User: What is the target, and where does the binder sit on it?

Expert: It is an HPt domain-containing protein from Monoglobus pectinilyticus. The binder, an antibody Fv, sits on a mostly helical surface and an adjoining loop. All structures and effects on binding here are computed judgments from a predicted interface, not measurements.

User: Here are the sequences.

Target: MTIIEFWDELGIDKDEVSARFVGNMDLAAKCTMKYIDDNTFNELQTAMAEQNYSGIEIAAHTLKGVAGNLGFSEIQKIGQRMVDNVRANIYDSLDEDFEKLKIEQKKVCELAKQL

Starting Fv: VH: EVQLQESGPSLVKPSQTLSLTCSVTGDEMYQHLPSWIRKFPGNKLEYMGYIGPLDMYYYHPSLKSRISITRDTSKNQHYLQLSSVTTEDTATYYCANLASSYWGEGTLVTVSA VL: DIVLTQSPATLSVTPGDSVSLSCRASQSVEDYLHWYQQKSHESPRLLIKYVPTLLSGIPSRFSGSGSGTDFTLSINSVETEDFGMYFCQQIHEETFTFGGGTKLEIK

What touches what?

Expert: Binder residues are marked HC (heavy chain) or LC (light chain) and numbered sequentially along each chain, rather than by an antibody scheme. Unmarked residues are the target's. The heavy chain covers a hydrophobic patch of F21, L27, C31, V66 and L70, bordered by R20, K30, K34 and D38. The light chain meets the loop at V22, G23 and N24. This design is the first reference.

User: How does HC Y30E/Q31N/M56R affect affinity?

Expert: Predicted affinity decreases. In the reference, HC Y30 lies against G65, G68 and N69, with a backbone hydrogen bond to N69. HC Q31 grazes E16, R20 and N69, and HC M56 contacts L27, K30, C31 and K34. The variant has no reliable pose, and no single substitution can be blamed.

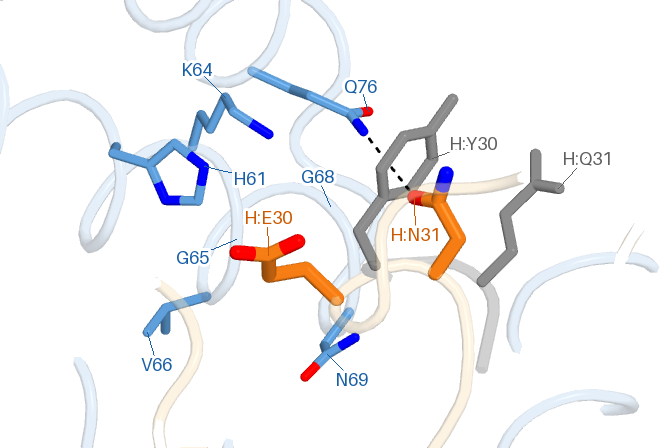
HC Y30E/Q31N near G65, G68 and N69, with old side chains gray, new ones orange and target residues blue. Dashes in these pictures mark polar contacts in a single prediction; the description keeps to bonds found in a majority of the models.

User: Would HC Y30H alone be expected to raise or lower binding?

Expert: It is predicted to lower it. The variant cannot be placed with confidence. Glycines leave a flat surface on a helix, which tyrosine may cover better than the smaller histidine.

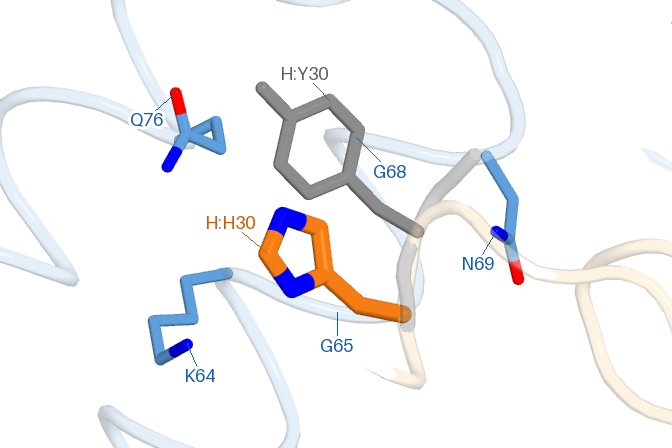
HC Y30H, laid onto the reference pose, beside G65, G68 and N69.

User: Is HC Y30W/L54H a tighter or a looser binder?

Expert: Looser, by prediction, again with an uncertain pose. It replaces both the tyrosine and HC L54, which nestles among K34, Y35, D38 and V66. Tryptophan's bulk or histidine's polarity could be responsible.

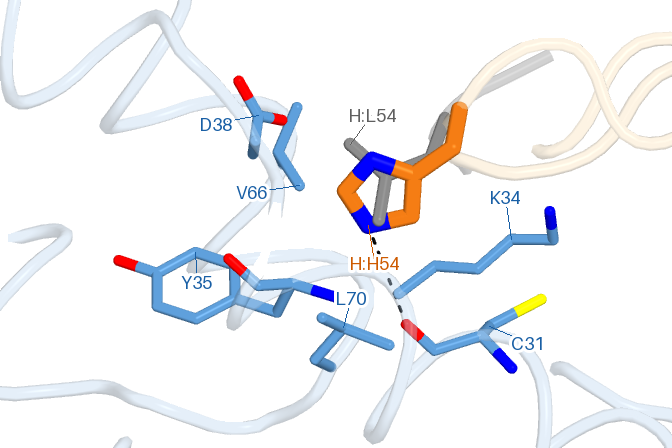
HC L54H among K34, Y35, D38 and V66.

User: Does HC G52L improve binding?

Expert: Yes, it is predicted to, and this design becomes the reference. The glycine in CDR-H2 has no steady contact, whereas leucine reaches F21, L27 and C31. Filling that hydrophobic space apparently outweighs HC Y50 losing touch with L27.

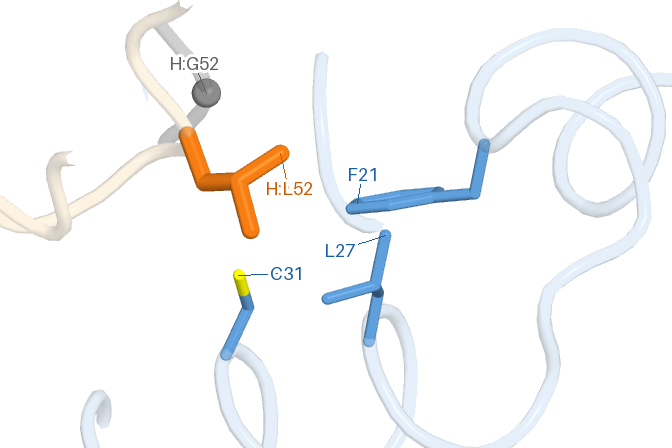
HC G52L with F21, L27 and C31.

User: Is binding lost with LC Y50K?

Expert: No, predicted binding is preserved, and the reference stays. This CDR-L2 tyrosine touches V22 and hydrogen-bonds to the V22 and G23 backbone, while lysine only rests against G23. LC I91 gains a backbone hydrogen bond to N24, perhaps compensating, though HC P53 loses C31.

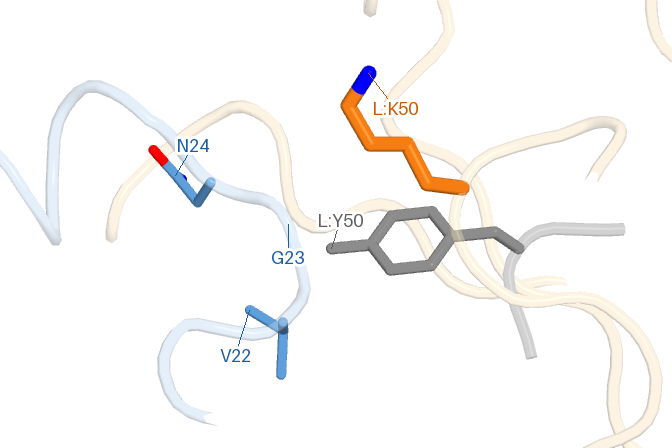
LC Y50K beside V22, G23 and N24.

User: Is HC Y30R/L54F with LC E94Q worth pursuing?

Expert: No, it is predicted to bind far worse. HC R30 bonds to T62, giving up the tyrosine's contacts with G68 and N69. LC Q94 trades a salt bridge to K30, present in the reference, for a hydrogen bond to N24. HC F54 adds C31 and L70, but its own effect cannot be separated.

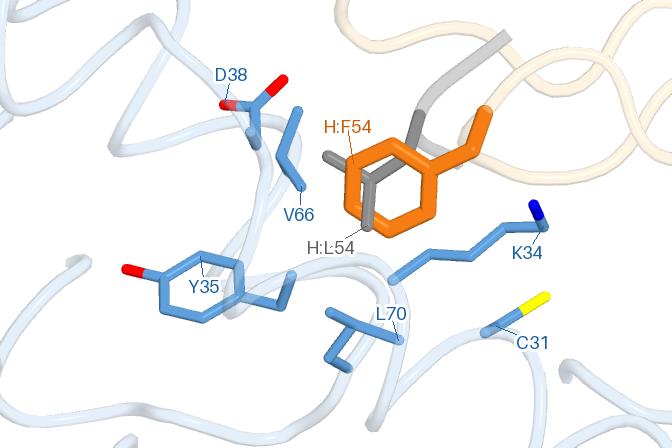
HC L54F with C31, Y35, V66 and L70.

User: What does HC L33F/L54F do to affinity?

Expert: Computed affinity increases, making this the reference. HC F33 in CDR-H1 keeps the leucine's partners, R20, F21 and N69, while HC F54 again extends to C31 and L70. Larger rings plausibly fill the patch better, though either could supply the gain. The previous loss now seems more attributable to HC Y30R or LC E94Q.

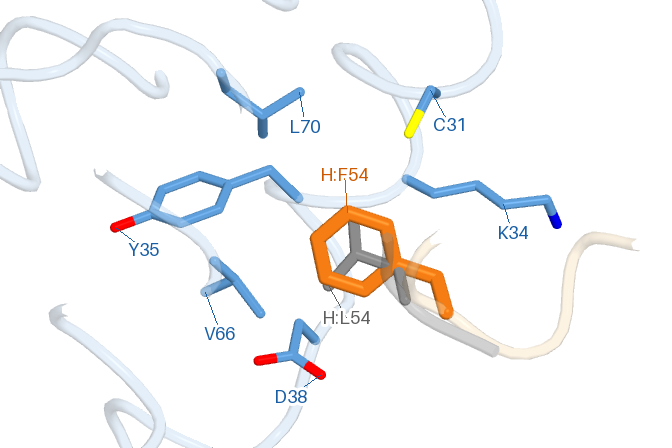
HC L54F amid C31, K34, Y35, D38, V66 and L70.

User: Would HC F33M/L52I with LC Y32L be expected to raise or lower binding?

Expert: Neither; predicted binding is about the same, so the reference stands. HC M33 keeps the same partners, HC I52 holds L27 but loses F21, and LC L32 drops a faint contact with G23. The pose shifts, breaking the HC Y30 bond to N69 but pairing HC E28 with K64, so gains may offset losses.

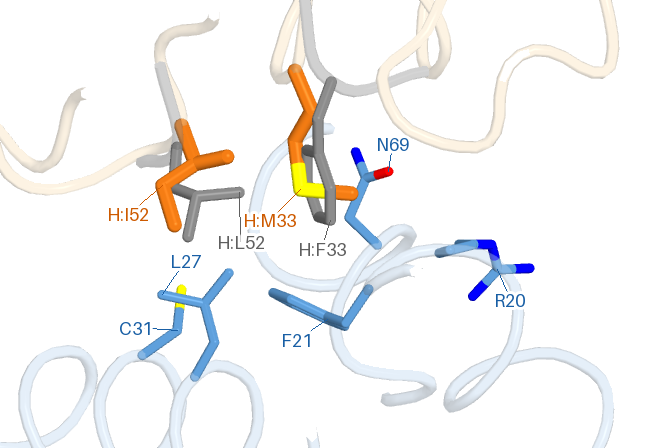
HC F33M/L52I near R20, F21, L27 and N69.

User: Is HC Q31R/H32Y with LC Y50L tighter or looser?

Expert: Tighter, as modelled, and it is the new reference. HC Q31 touches only R20, whereas arginine adds a salt bridge to E16, despite lying near R20's like charge. HC position 32 has no steady contact either way. LC L50 gives up the tyrosine's hydrogen bonds and leans on G23. Elsewhere, HC Y30 gains R20, HC Y50 regains L27 and HC L52 regains C31. The salt bridge is a plausible cause, but is not isolated.

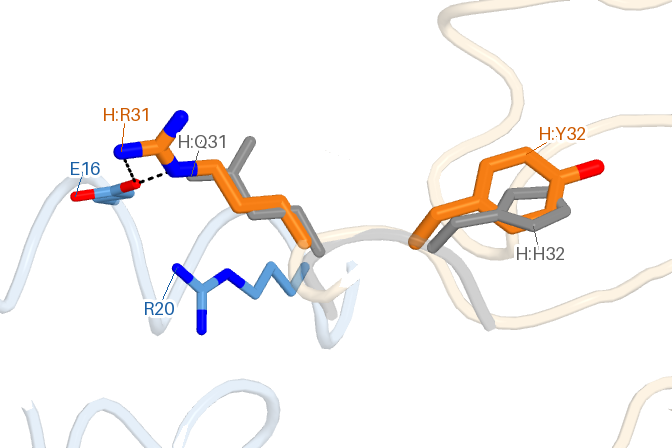
HC Q31R/H32Y with E16 and R20.

User: Does HC P53L/L98Y with LC E94S improve binding?

Expert: No, predicted binding is much worse. HC L53 exchanges proline's C31 contact for L70, and LC S94 loses the K30 salt bridge. HC Y98 in CDR-H3 still meets F21 and V22, but HC L52 slips off F21. Any of these substitutions could contribute.

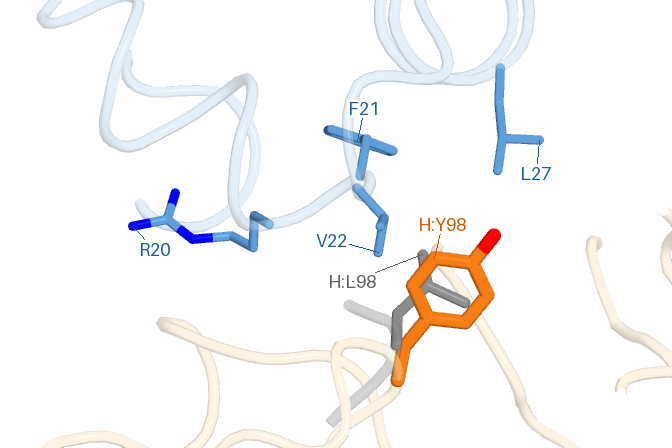
HC L98Y near F21, V22 and L27.

User: Is binding lost with HC F33Y/F54G?

Expert: Yes, predicted binding declines sharply, and no dependable pose emerges. Glycine removes the ring lodged among C31, Y35, V66 and L70, probably leaving a cavity. The added hydroxyl at HC position 33, near F21, may also cost something.

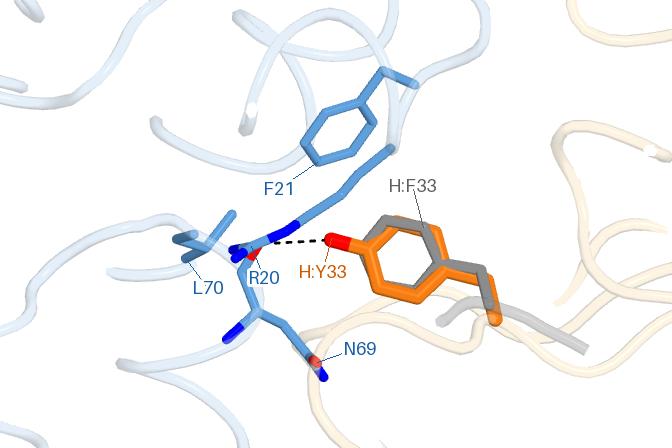
HC F33Y beside R20, F21 and N69.

User: Is HC L98Y worth pursuing by itself?

Expert: No, it is expected to bind worse. Tyrosine keeps F21 and V22 and adds L27, but HC L52 loses F21 and HC Y50 loses L27. The larger ring seems to displace neighbors that already cover this patch.

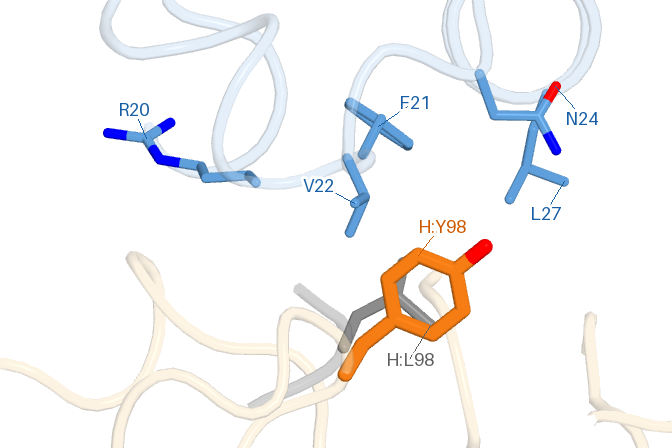
HC L98Y with F21, V22, N24 and L27.

User: How does HC F54W with LC H92L/E94D affect affinity?

Expert: Predicted affinity decreases steeply. HC W54 gains a hydrogen bond to D38 but loses L70, and HC L52 leaves F21 and C31. In CDR-L3, LC L92 drops a marginal N24 contact, and the shorter LC D94 no longer pairs with K30. Crowding and the missing salt bridge are both possible causes.

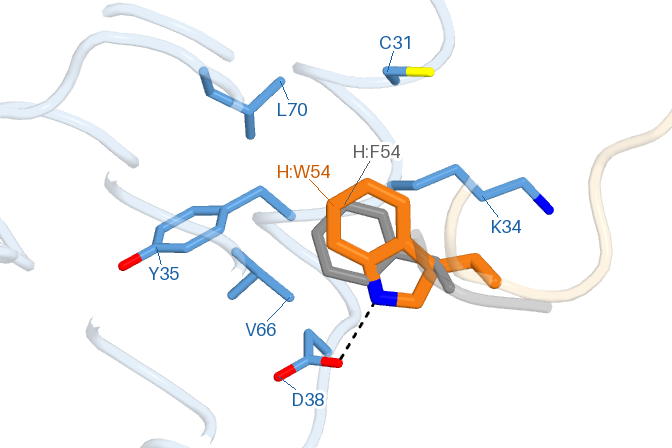
HC F54W with K34, Y35, D38 and V66.

User: Would HC M56E be expected to raise or lower binding?

Expert: It is predicted to lower it considerably. Glutamate forms salt bridges with K30 and K34, but loses methionine's snug contact with K30 and C31. HC Y50 and HC Y58 also leave L27. Exposed salt bridges compete with water, and probably cannot repay the lost nonpolar contact.

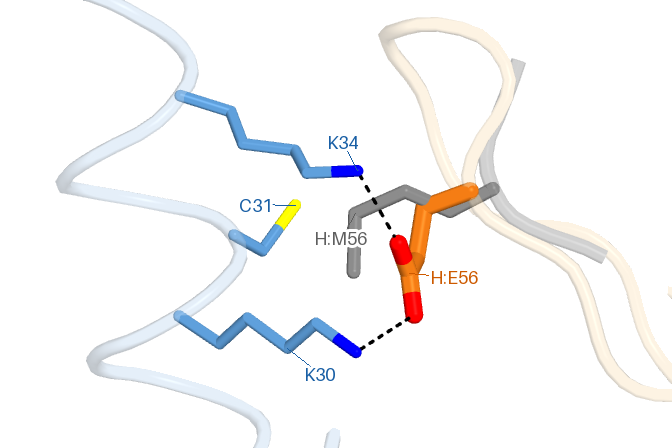
HC M56E beside K30, C31 and K34.

User: Is LC V29I tighter or looser?

Expert: Neither; predicted affinity is about that of the reference, which stays. At this CDR-L1 position, neither side chain makes steady contact with the target.

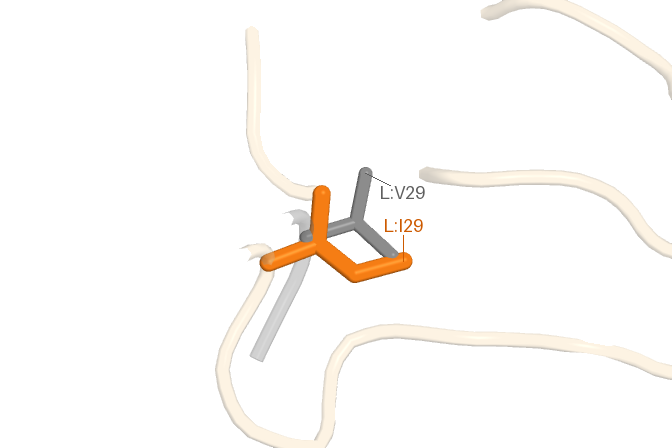
LC V29I, with no target residue close enough to draw.

User: Does HC P53L alone improve binding?

Expert: No, computed binding is far worse. Leucine adds V66 and L70 to proline's C31 and N69, yet HC L52 loses F21, HC Y50 loses L27 and HC Y30 loses R20. Proline's compact, rigid ring may hold CDR-H2 in a shape that seats the surrounding residues.

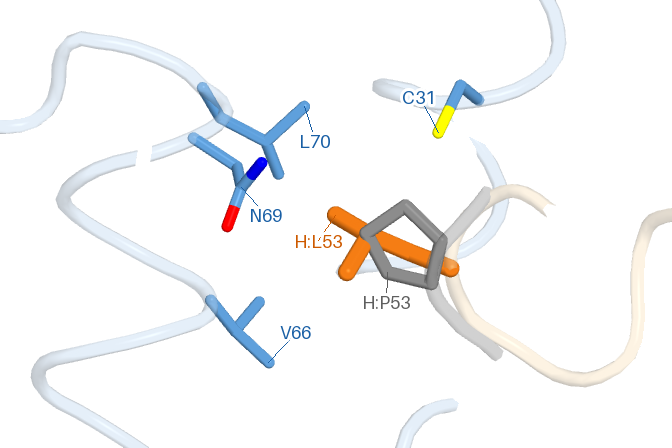
HC P53L with C31, V66, N69 and L70.

User: Is binding lost with HC M29Q/L98Y?

Expert: Yes, it is predicted to decline. HC position 29 has no steady contact before or after. HC Y98 again reaches L27 while its neighbors lose F21 and L27, mirroring HC L98Y alone, so the tyrosine is the likely cause.

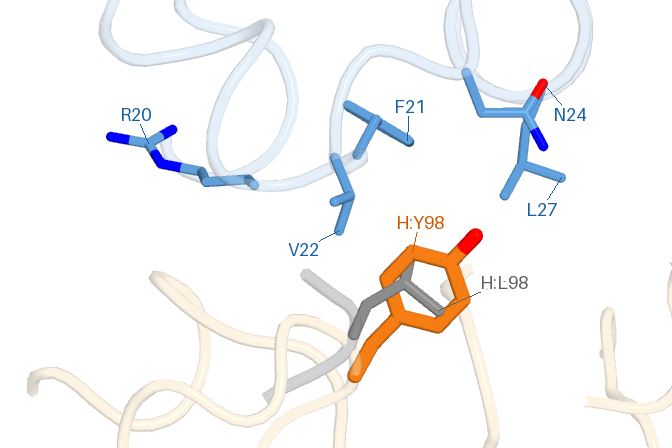
HC L98Y near R20, F21, V22 and L27.

User: Is HC E28S/M56V worth pursuing?

Expert: No, it is modelled to bind much worse. HC position 28 has no steady contact in either design. HC V56 retains K34 but loses K30 and C31, while HC Y30 leaves R20 and Q76 for K64 and G65. Valine is probably too short, although it is not tested alone.

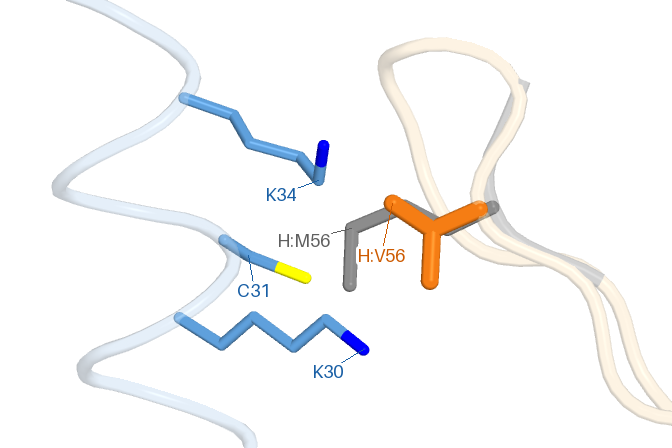
HC M56V beside K30, C31 and K34.

User: Which design is best overall?

Expert: The one carrying HC Q31R/H32Y/L33F/G52L/L54F and LC Y50L. It is predicted to bind far better than the start, with a confidently modelled interface.

Final Fv: VH: EVQLQESGPSLVKPSQTLSLTCSVTGDEMYRYFPSWIRKFPGNKLEYMGYILPFDMYYYHPSLKSRISITRDTSKNQHYLQLSSVTTEDTATYYCANLASSYWGEGTLVTVSA VL: DIVLTQSPATLSVTPGDSVSLSCRASQSVEDYLHWYQQKSHESPRLLIKLVPTLLSGIPSRFSGSGSGTDFTLSINSVETEDFGMYFCQQIHEETFTFGGGTKLEIK

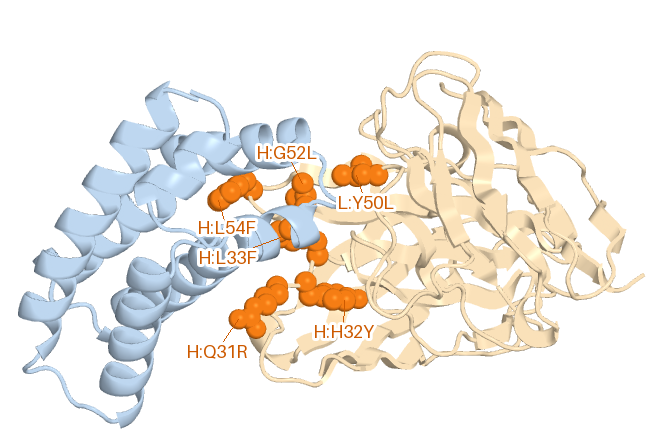
The final complex, with the target pale blue, the binder pale orange and side chains that differ from the start as orange spheres.

User: What does this target want from a binder?

Expert: The predictions favor a closely fitted hydrophobic CDR-H2: HC L52 against F21, L27 and C31, proline at HC 53, phenylalanine at HC 54 reaching V66 and L70, and a long, nonpolar HC M56 alongside K30, C31 and K34. Around it, they favor HC Y30 over G68 and N69, a hydrophobic side chain at HC 33, and leucine at HC 98 against F21 and V22. At the rim, the best design pairs HC R31 with E16 and LC E94 with K30, though neither is tested alone. LC positions 29 and 50 appear tolerant.

The predictions argue against replacing HC Y30, enlarging HC P53 or HC L98, and shortening or charging HC M56. Extra contacts by one side chain appear to help little when several neighbors lose theirs.